# Nanobody mutations against a Bacteroidota pyrophosphokinase

The target is 2-amino-4-hydroxy-6-hydroxymethyldihydropteridine pyrophosphokinase from Bacteroidota.

Target sequence: MTPENIRYTLGLGSNMHPRRSTLNEAIGLIESHCGEVTALSHRYISEPWGFEADSWFINQNITLCSPLPPLELLGQLQAIEHALGRRRNPSAQGYASRPIDIDILLAEERRMIHPRLHIPHPHLPERRFILLPLIDLYPEGIHPTLGLPYAQLLAQCPDTGKCERL

Starting nanobody (VHH), numbered sequentially along the chain: QVQLVESGGGLVQAGGSLRLSCAASGFTISNSDTWWYRQAPGKEREWVAAILNGGSRTWYADSVKGRFTISRDNAKNTVYLQMNSLKPEDTAVYYCNVEALIDDDNDESYWGQGTQVTVSA

All structures and effects on binding described here are computed predictions that have not been tested by experiment.

## 1. G54->D

The first candidate carries G54->D in the nanobody's CDR2 and is predicted to impair binding. G54 makes no stable contact with the target, and the aspartate variant cannot be placed on the target with confidence. No lost contact accounts for this, although glycine allows backbone conformations that the loop may need. The starting sequence remains the working design.

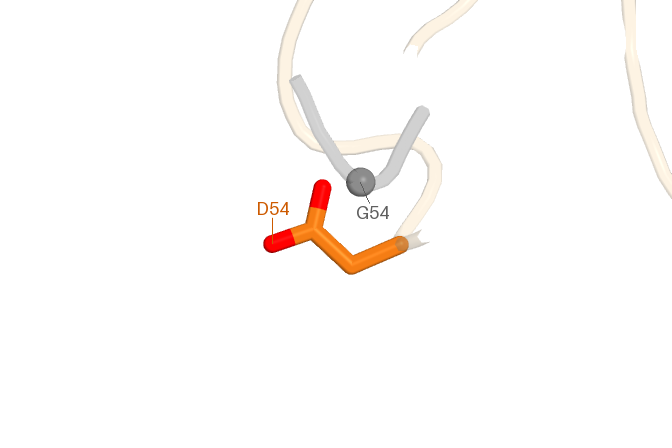
G54->D, with no target residue near enough to draw; close-ups show the old side chain in gray, the new one in orange and target residues in blue. Dashes in these pictures mark polar contacts in a single prediction; the description keeps to bonds found in a majority of the models.

## 2. S109->D

With S109->D in CDR3, the modelled interface deteriorates. The original serine only grazes target R20. An aspartate could in principle pair with that arginine, but this candidate yields no reliable binding geometry, so its contacts cannot explain the result. S109 is retained.

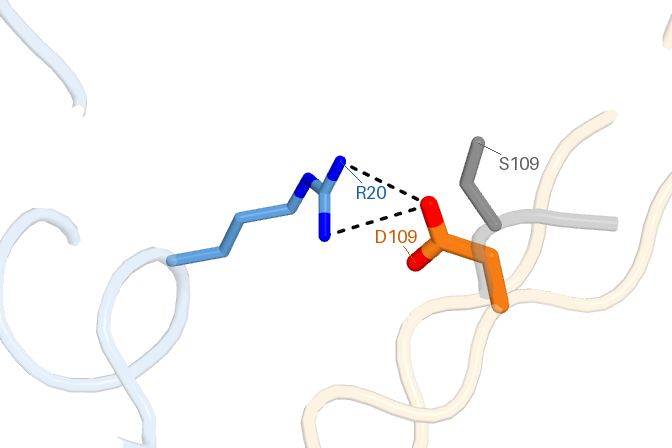
S109->D shown with target R20.

## 3. D33->F

The CDR1 mutation D33->F is predicted to improve binding. D33 lies against N24, on a target helix, and forms a hydrogen bond with it. Phenylalanine gives up the bond but still rests against N24, and it also reaches L40 on a target strand. Elsewhere, nanobody W59 gains a hydrogen bond to the backbone of target V37.

A nonpolar side chain probably suits this partly hydrophobic site better than a carboxylate, which is costly to remove from water. The candidate becomes the working design.

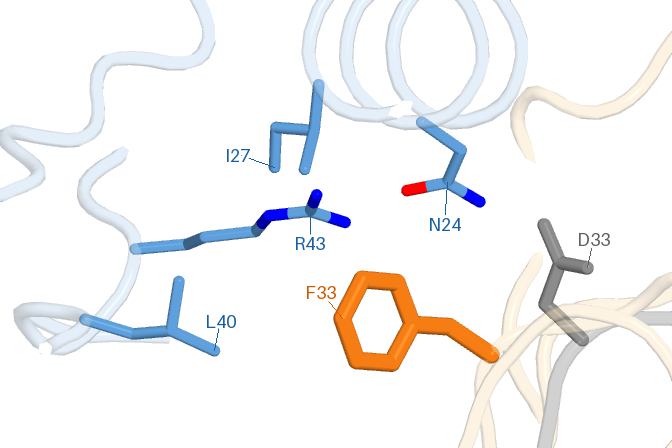
D33->F shown with target N24, I27, L40 and R43.

## 4. E99->L

Introducing E99->L in CDR3 is predicted to impair binding severely. E99 lies against target R20, forms a hydrogen bond with N24 and makes a salt bridge with R43. The leucine variant has no dependable placement on the target.

Leucine has a similar bulk but can neither accept a hydrogen bond nor balance a positive charge. The likely inference is that this spot between target arginines needs the carboxylate. The working design keeps E99.

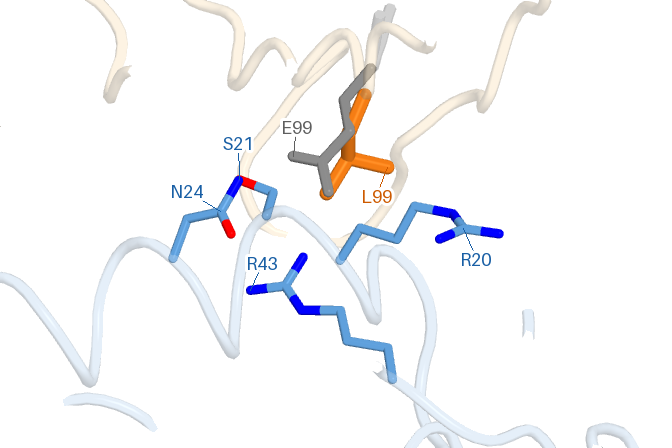
E99->L, with the variant superimposed on the earlier design's pose, shown with target R20, S21, N24 and R43.

## 5. N106->D

The modelled interface improves with N106->D, also in CDR3. The asparagine only brushes target P18, and the aspartate is similarly peripheral, with light contact to H17 and P18. Its neighbor in the nanobody, D107, now settles against P18.

These small changes explain little by themselves. Added negative charge may complement the nearby target R19 and R20, or it may help position the loop. D106 joins F33 in the working design.

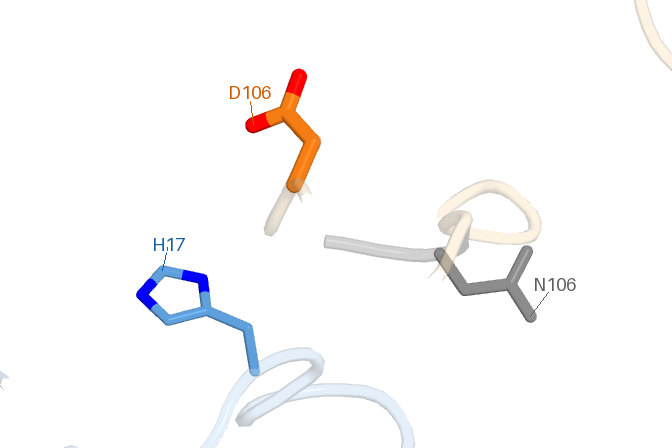
N106->D, with the old nanobody superimposed on the new pose, shown with target H17.

## 6. G55->R

G55->R in CDR2 is predicted to improve binding. Glycine has no persistent contact here, whereas arginine extends along the target helix, lying over G28 and forming a hydrogen bond with S32. In addition, nanobody F33 gains contact with target I27, and D107 gains a hydrogen bond to target H17.

Because G28 has no side chain, it plausibly leaves room for the arginine's long stem to approach the helix while the polar tip reaches the serine. R55 is carried forward with F33 and D106.

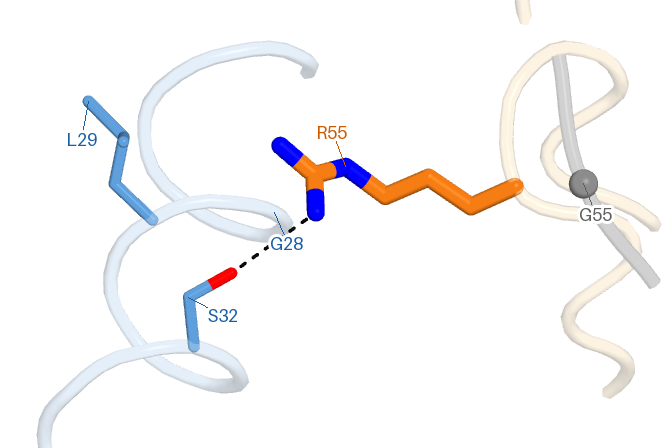
G55->R shown with target G28, L29 and S32.

## 7. R57->L

The modelled interface deteriorates sharply with the CDR2 mutation R57->L. In the working design, R57 rests against target E31, forms salt bridges with E31 and E36, and donates a hydrogen bond to the backbone of V37. Leucine preserves only the nonpolar contact with E31. Nanobody F33 also loses touch with target I27.

This acidic patch appears to need a positive, hydrogen-bonding partner, and simply covering it with a hydrocarbon side chain is a poor substitute. R57 stays.

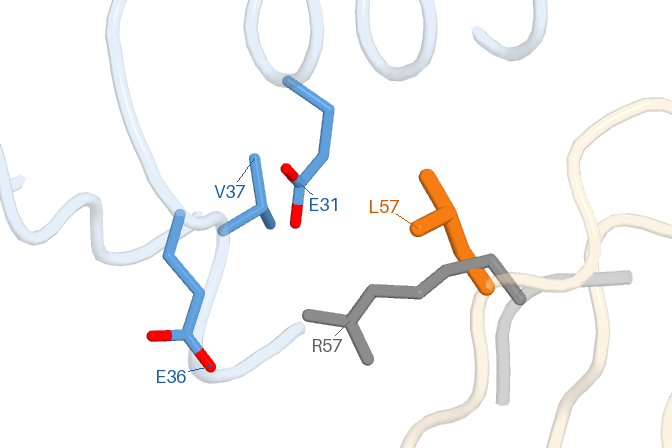
R57->L shown with target E31, E36 and V37.

## 8. R55->S

Shortening the CDR2 side chain with R55->S is predicted to impair binding. The arginine's contact with target G28 and its hydrogen bond to S32 both disappear, and serine establishes no lasting replacement. Serine can form hydrogen bonds but is presumably too short to reach the helix, leaving the position as disengaged as it was with glycine. The working design retains R55.

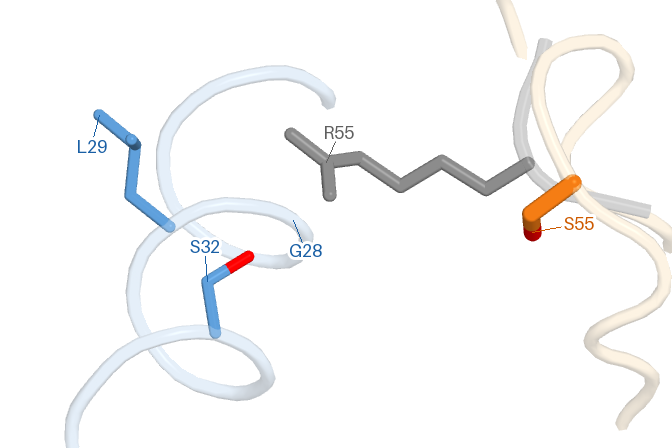
R55->S shown with target G28, L29 and S32.

## 9. S109->D

S109->D returns, now in a design containing F33, R55 and D106, and is again predicted to impair binding. Where serine only skims target R20, aspartate lies against it and forms a salt bridge. Nanobody framework residue E44 also gains close contact with target R165. However, nanobody E99 loses both its contact with R20 and its salt bridge to R43, and F33 separates from target L40.

The new carboxylate may compete with E99 for R20 and disturb the surrounding arrangement. An added salt bridge can thus come at the expense of established interactions. The mutation is not kept.

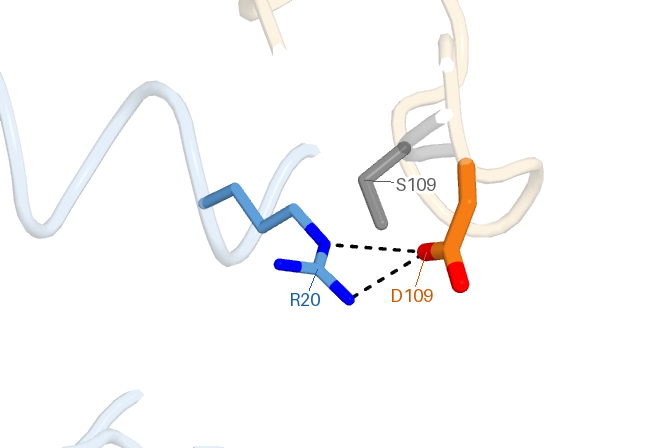
S109->D in the updated design, shown with target R20.

## 10. D107->T

With D107->T in CDR3, the modelled interface deteriorates markedly. D107 sits against target H17, forms a hydrogen bond with it and makes a salt bridge with R19. The threonine variant has only a backbone hydrogen bond to target R20 at this position. Neighboring D106 picks up a hydrogen bond to H17 and contact with R19, but this does not compensate.

The result suggests that the basic start of this target helix needs a precisely placed negative charge, which a neutral hydroxyl cannot supply. D107 remains in the working design.

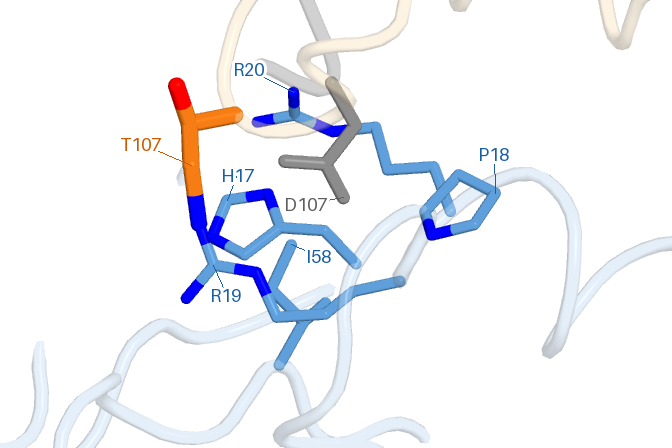
D107->T shown with target H17, P18, R19, R20 and I58.

## 11. S109->T

Predicted binding is essentially unchanged by S109->T in CDR3. Threonine turns the serine's glancing contact with target R20 into a fuller one, while keeping a hydroxyl and adding no charge. This position seems to tolerate a small neutral residue, unlike the aspartate tried earlier, but the extra contact brings no evident benefit. The working design keeps serine.

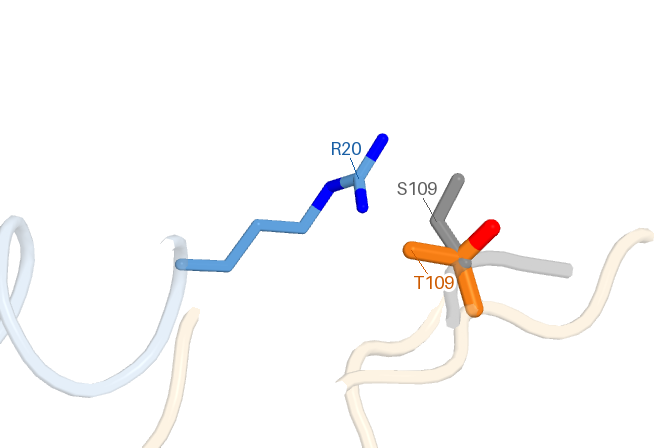
S109->T shown with target R20.

## 12. R55->W

The next candidate, R55->W in CDR2, is predicted to impair binding. Tryptophan makes no consistent contact with the target, so the arginine's interactions with G28 and S32 are forfeited. The hydrogen bond between nanobody D107 and target H17 is lost as well.

Together with the glycine and serine results, this suggests that size alone is insufficient. Arginine's flexible reach and polar tip appear to fit the helix in a way that a rigid ring does not. R55 is retained.

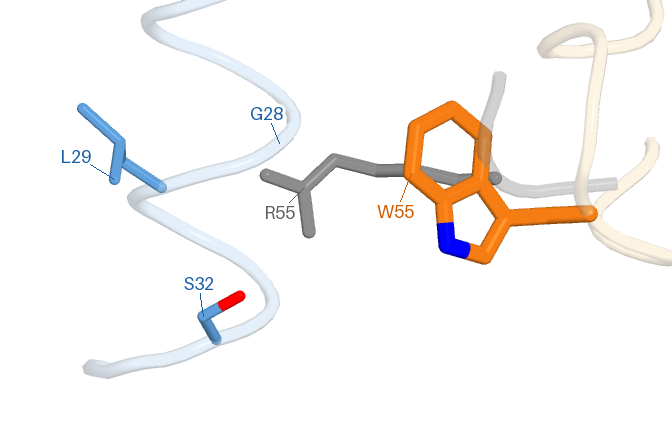
R55->W shown with target G28, L29 and S32.

## 13. F33->D

F33->D restores the original CDR1 residue, and the modelled interface deteriorates greatly. Phenylalanine contacts target N24, I27 and L40, whereas aspartate offers only a hydrogen bond to N24. Hydrogen bonds are also lost across the interface, from nanobody R55 to target S32, from E99 to N24 and from D107 to H17.

The preference for a nonpolar residue therefore persists alongside R55 and D106. The spread of the losses suggests that position 33 influences how both CDR2 and CDR3 are seated. F33 stays in the working design.

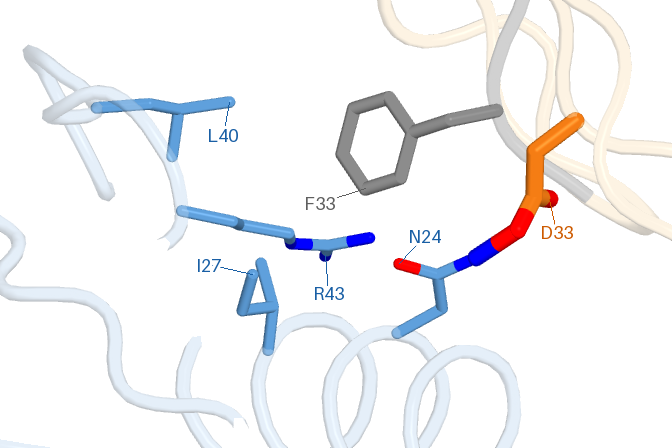
F33->D shown with target N24, I27, L40 and R43.

## 14. F33->M

At the same CDR1 position, F33->M is predicted to improve binding. Methionine stays against target N24 but lacks the ring's contacts with I27 and L40, so the contacts do not explain the gain. A flexible, nonpolar chain may fit the space more easily while still avoiding the aspartate's charge. Comparing all three residues, an uncharged, hydrophobic character seems to matter more than the extent of contact. M33 replaces F33 in the working design.

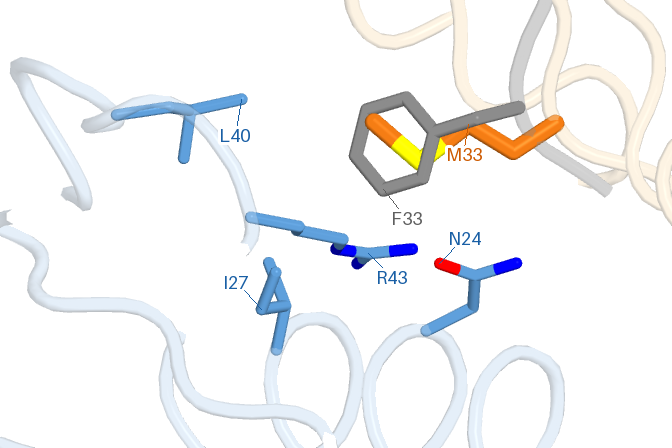
F33->M shown with target N24, I27, L40 and R43.

## 15. D105->S

The modelled interface is about the same with D105->S in CDR3. Aspartate makes only marginal contact with target H17 and P18, and serine just brushes H17. Unlike the charge at nanobody position 107, this one has no salt-bridge partner and appears dispensable. With no predicted gain, D105 is retained.

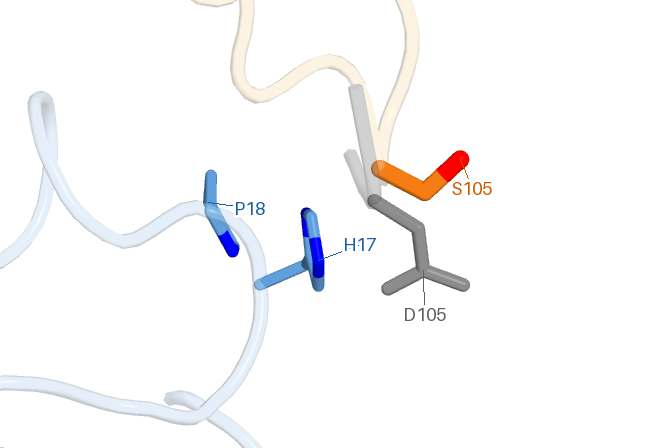
D105->S shown with target H17 and P18.

## Final design and what the predictions favor

The best design is candidate 14, which differs from the start by D33->M, G55->R and N106->D. Its interface is modelled with confidence, and its predicted binding is far better than that of the starting nanobody.

Final sequence: QVQLVESGGGLVQAGGSLRLSCAASGFTISNSMTWWYRQAPGKEREWVAAILNGRSRTWYADSVKGRFTISRDNAKNTVYLQMNSLKPEDTAVYYCNVEALIDDDDDESYWGQGTQVTVSA

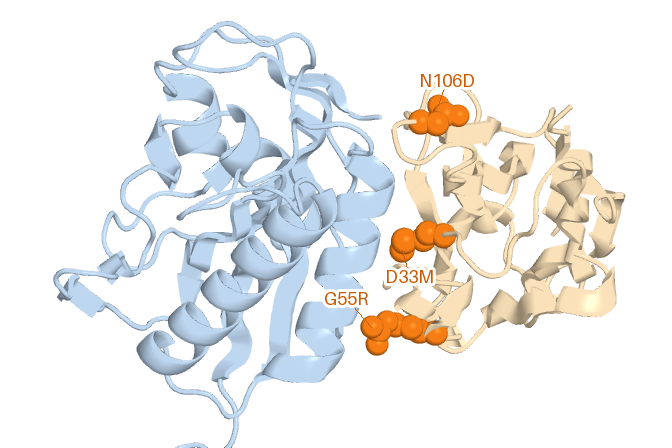
The final complex, with the target in pale blue, the nanobody in pale orange and side chains that differ from the start as orange spheres.

The predictions favor acidic CDR3 residues facing the target's basic region. Nanobody E99 engages target R20, N24 and R43, while D107 binds along H17 to R20 and, in the final model, forms salt bridges with R19 and R20. Aspartate is also preferred to asparagine at position 106, despite little direct contact.

In CDR2, the models favor arginine at position 57 for target E31, E36 and the V37 backbone, and at position 55 for G28 and S32. CDR1 position 33, beside target N24, does best with a nonpolar side chain, with methionine ahead of phenylalanine.

Other modelled contacts come from residues that were never varied, so their preferences are untested. Nanobody W35, W47 and W59 surround target L40, L52 meets N24, L101 meets P18, and framework E44 and R45 engage R165.

The predictions argue against neutral replacements like those tried at nanobody positions 57, 99 and 107, against glycine, serine or tryptophan at 55, and against aspartate at 33, 54 or 109. Serine at 105 and threonine at 109 are tolerated without benefit. Overall, they favor charges that complement the target without displacing existing pairs.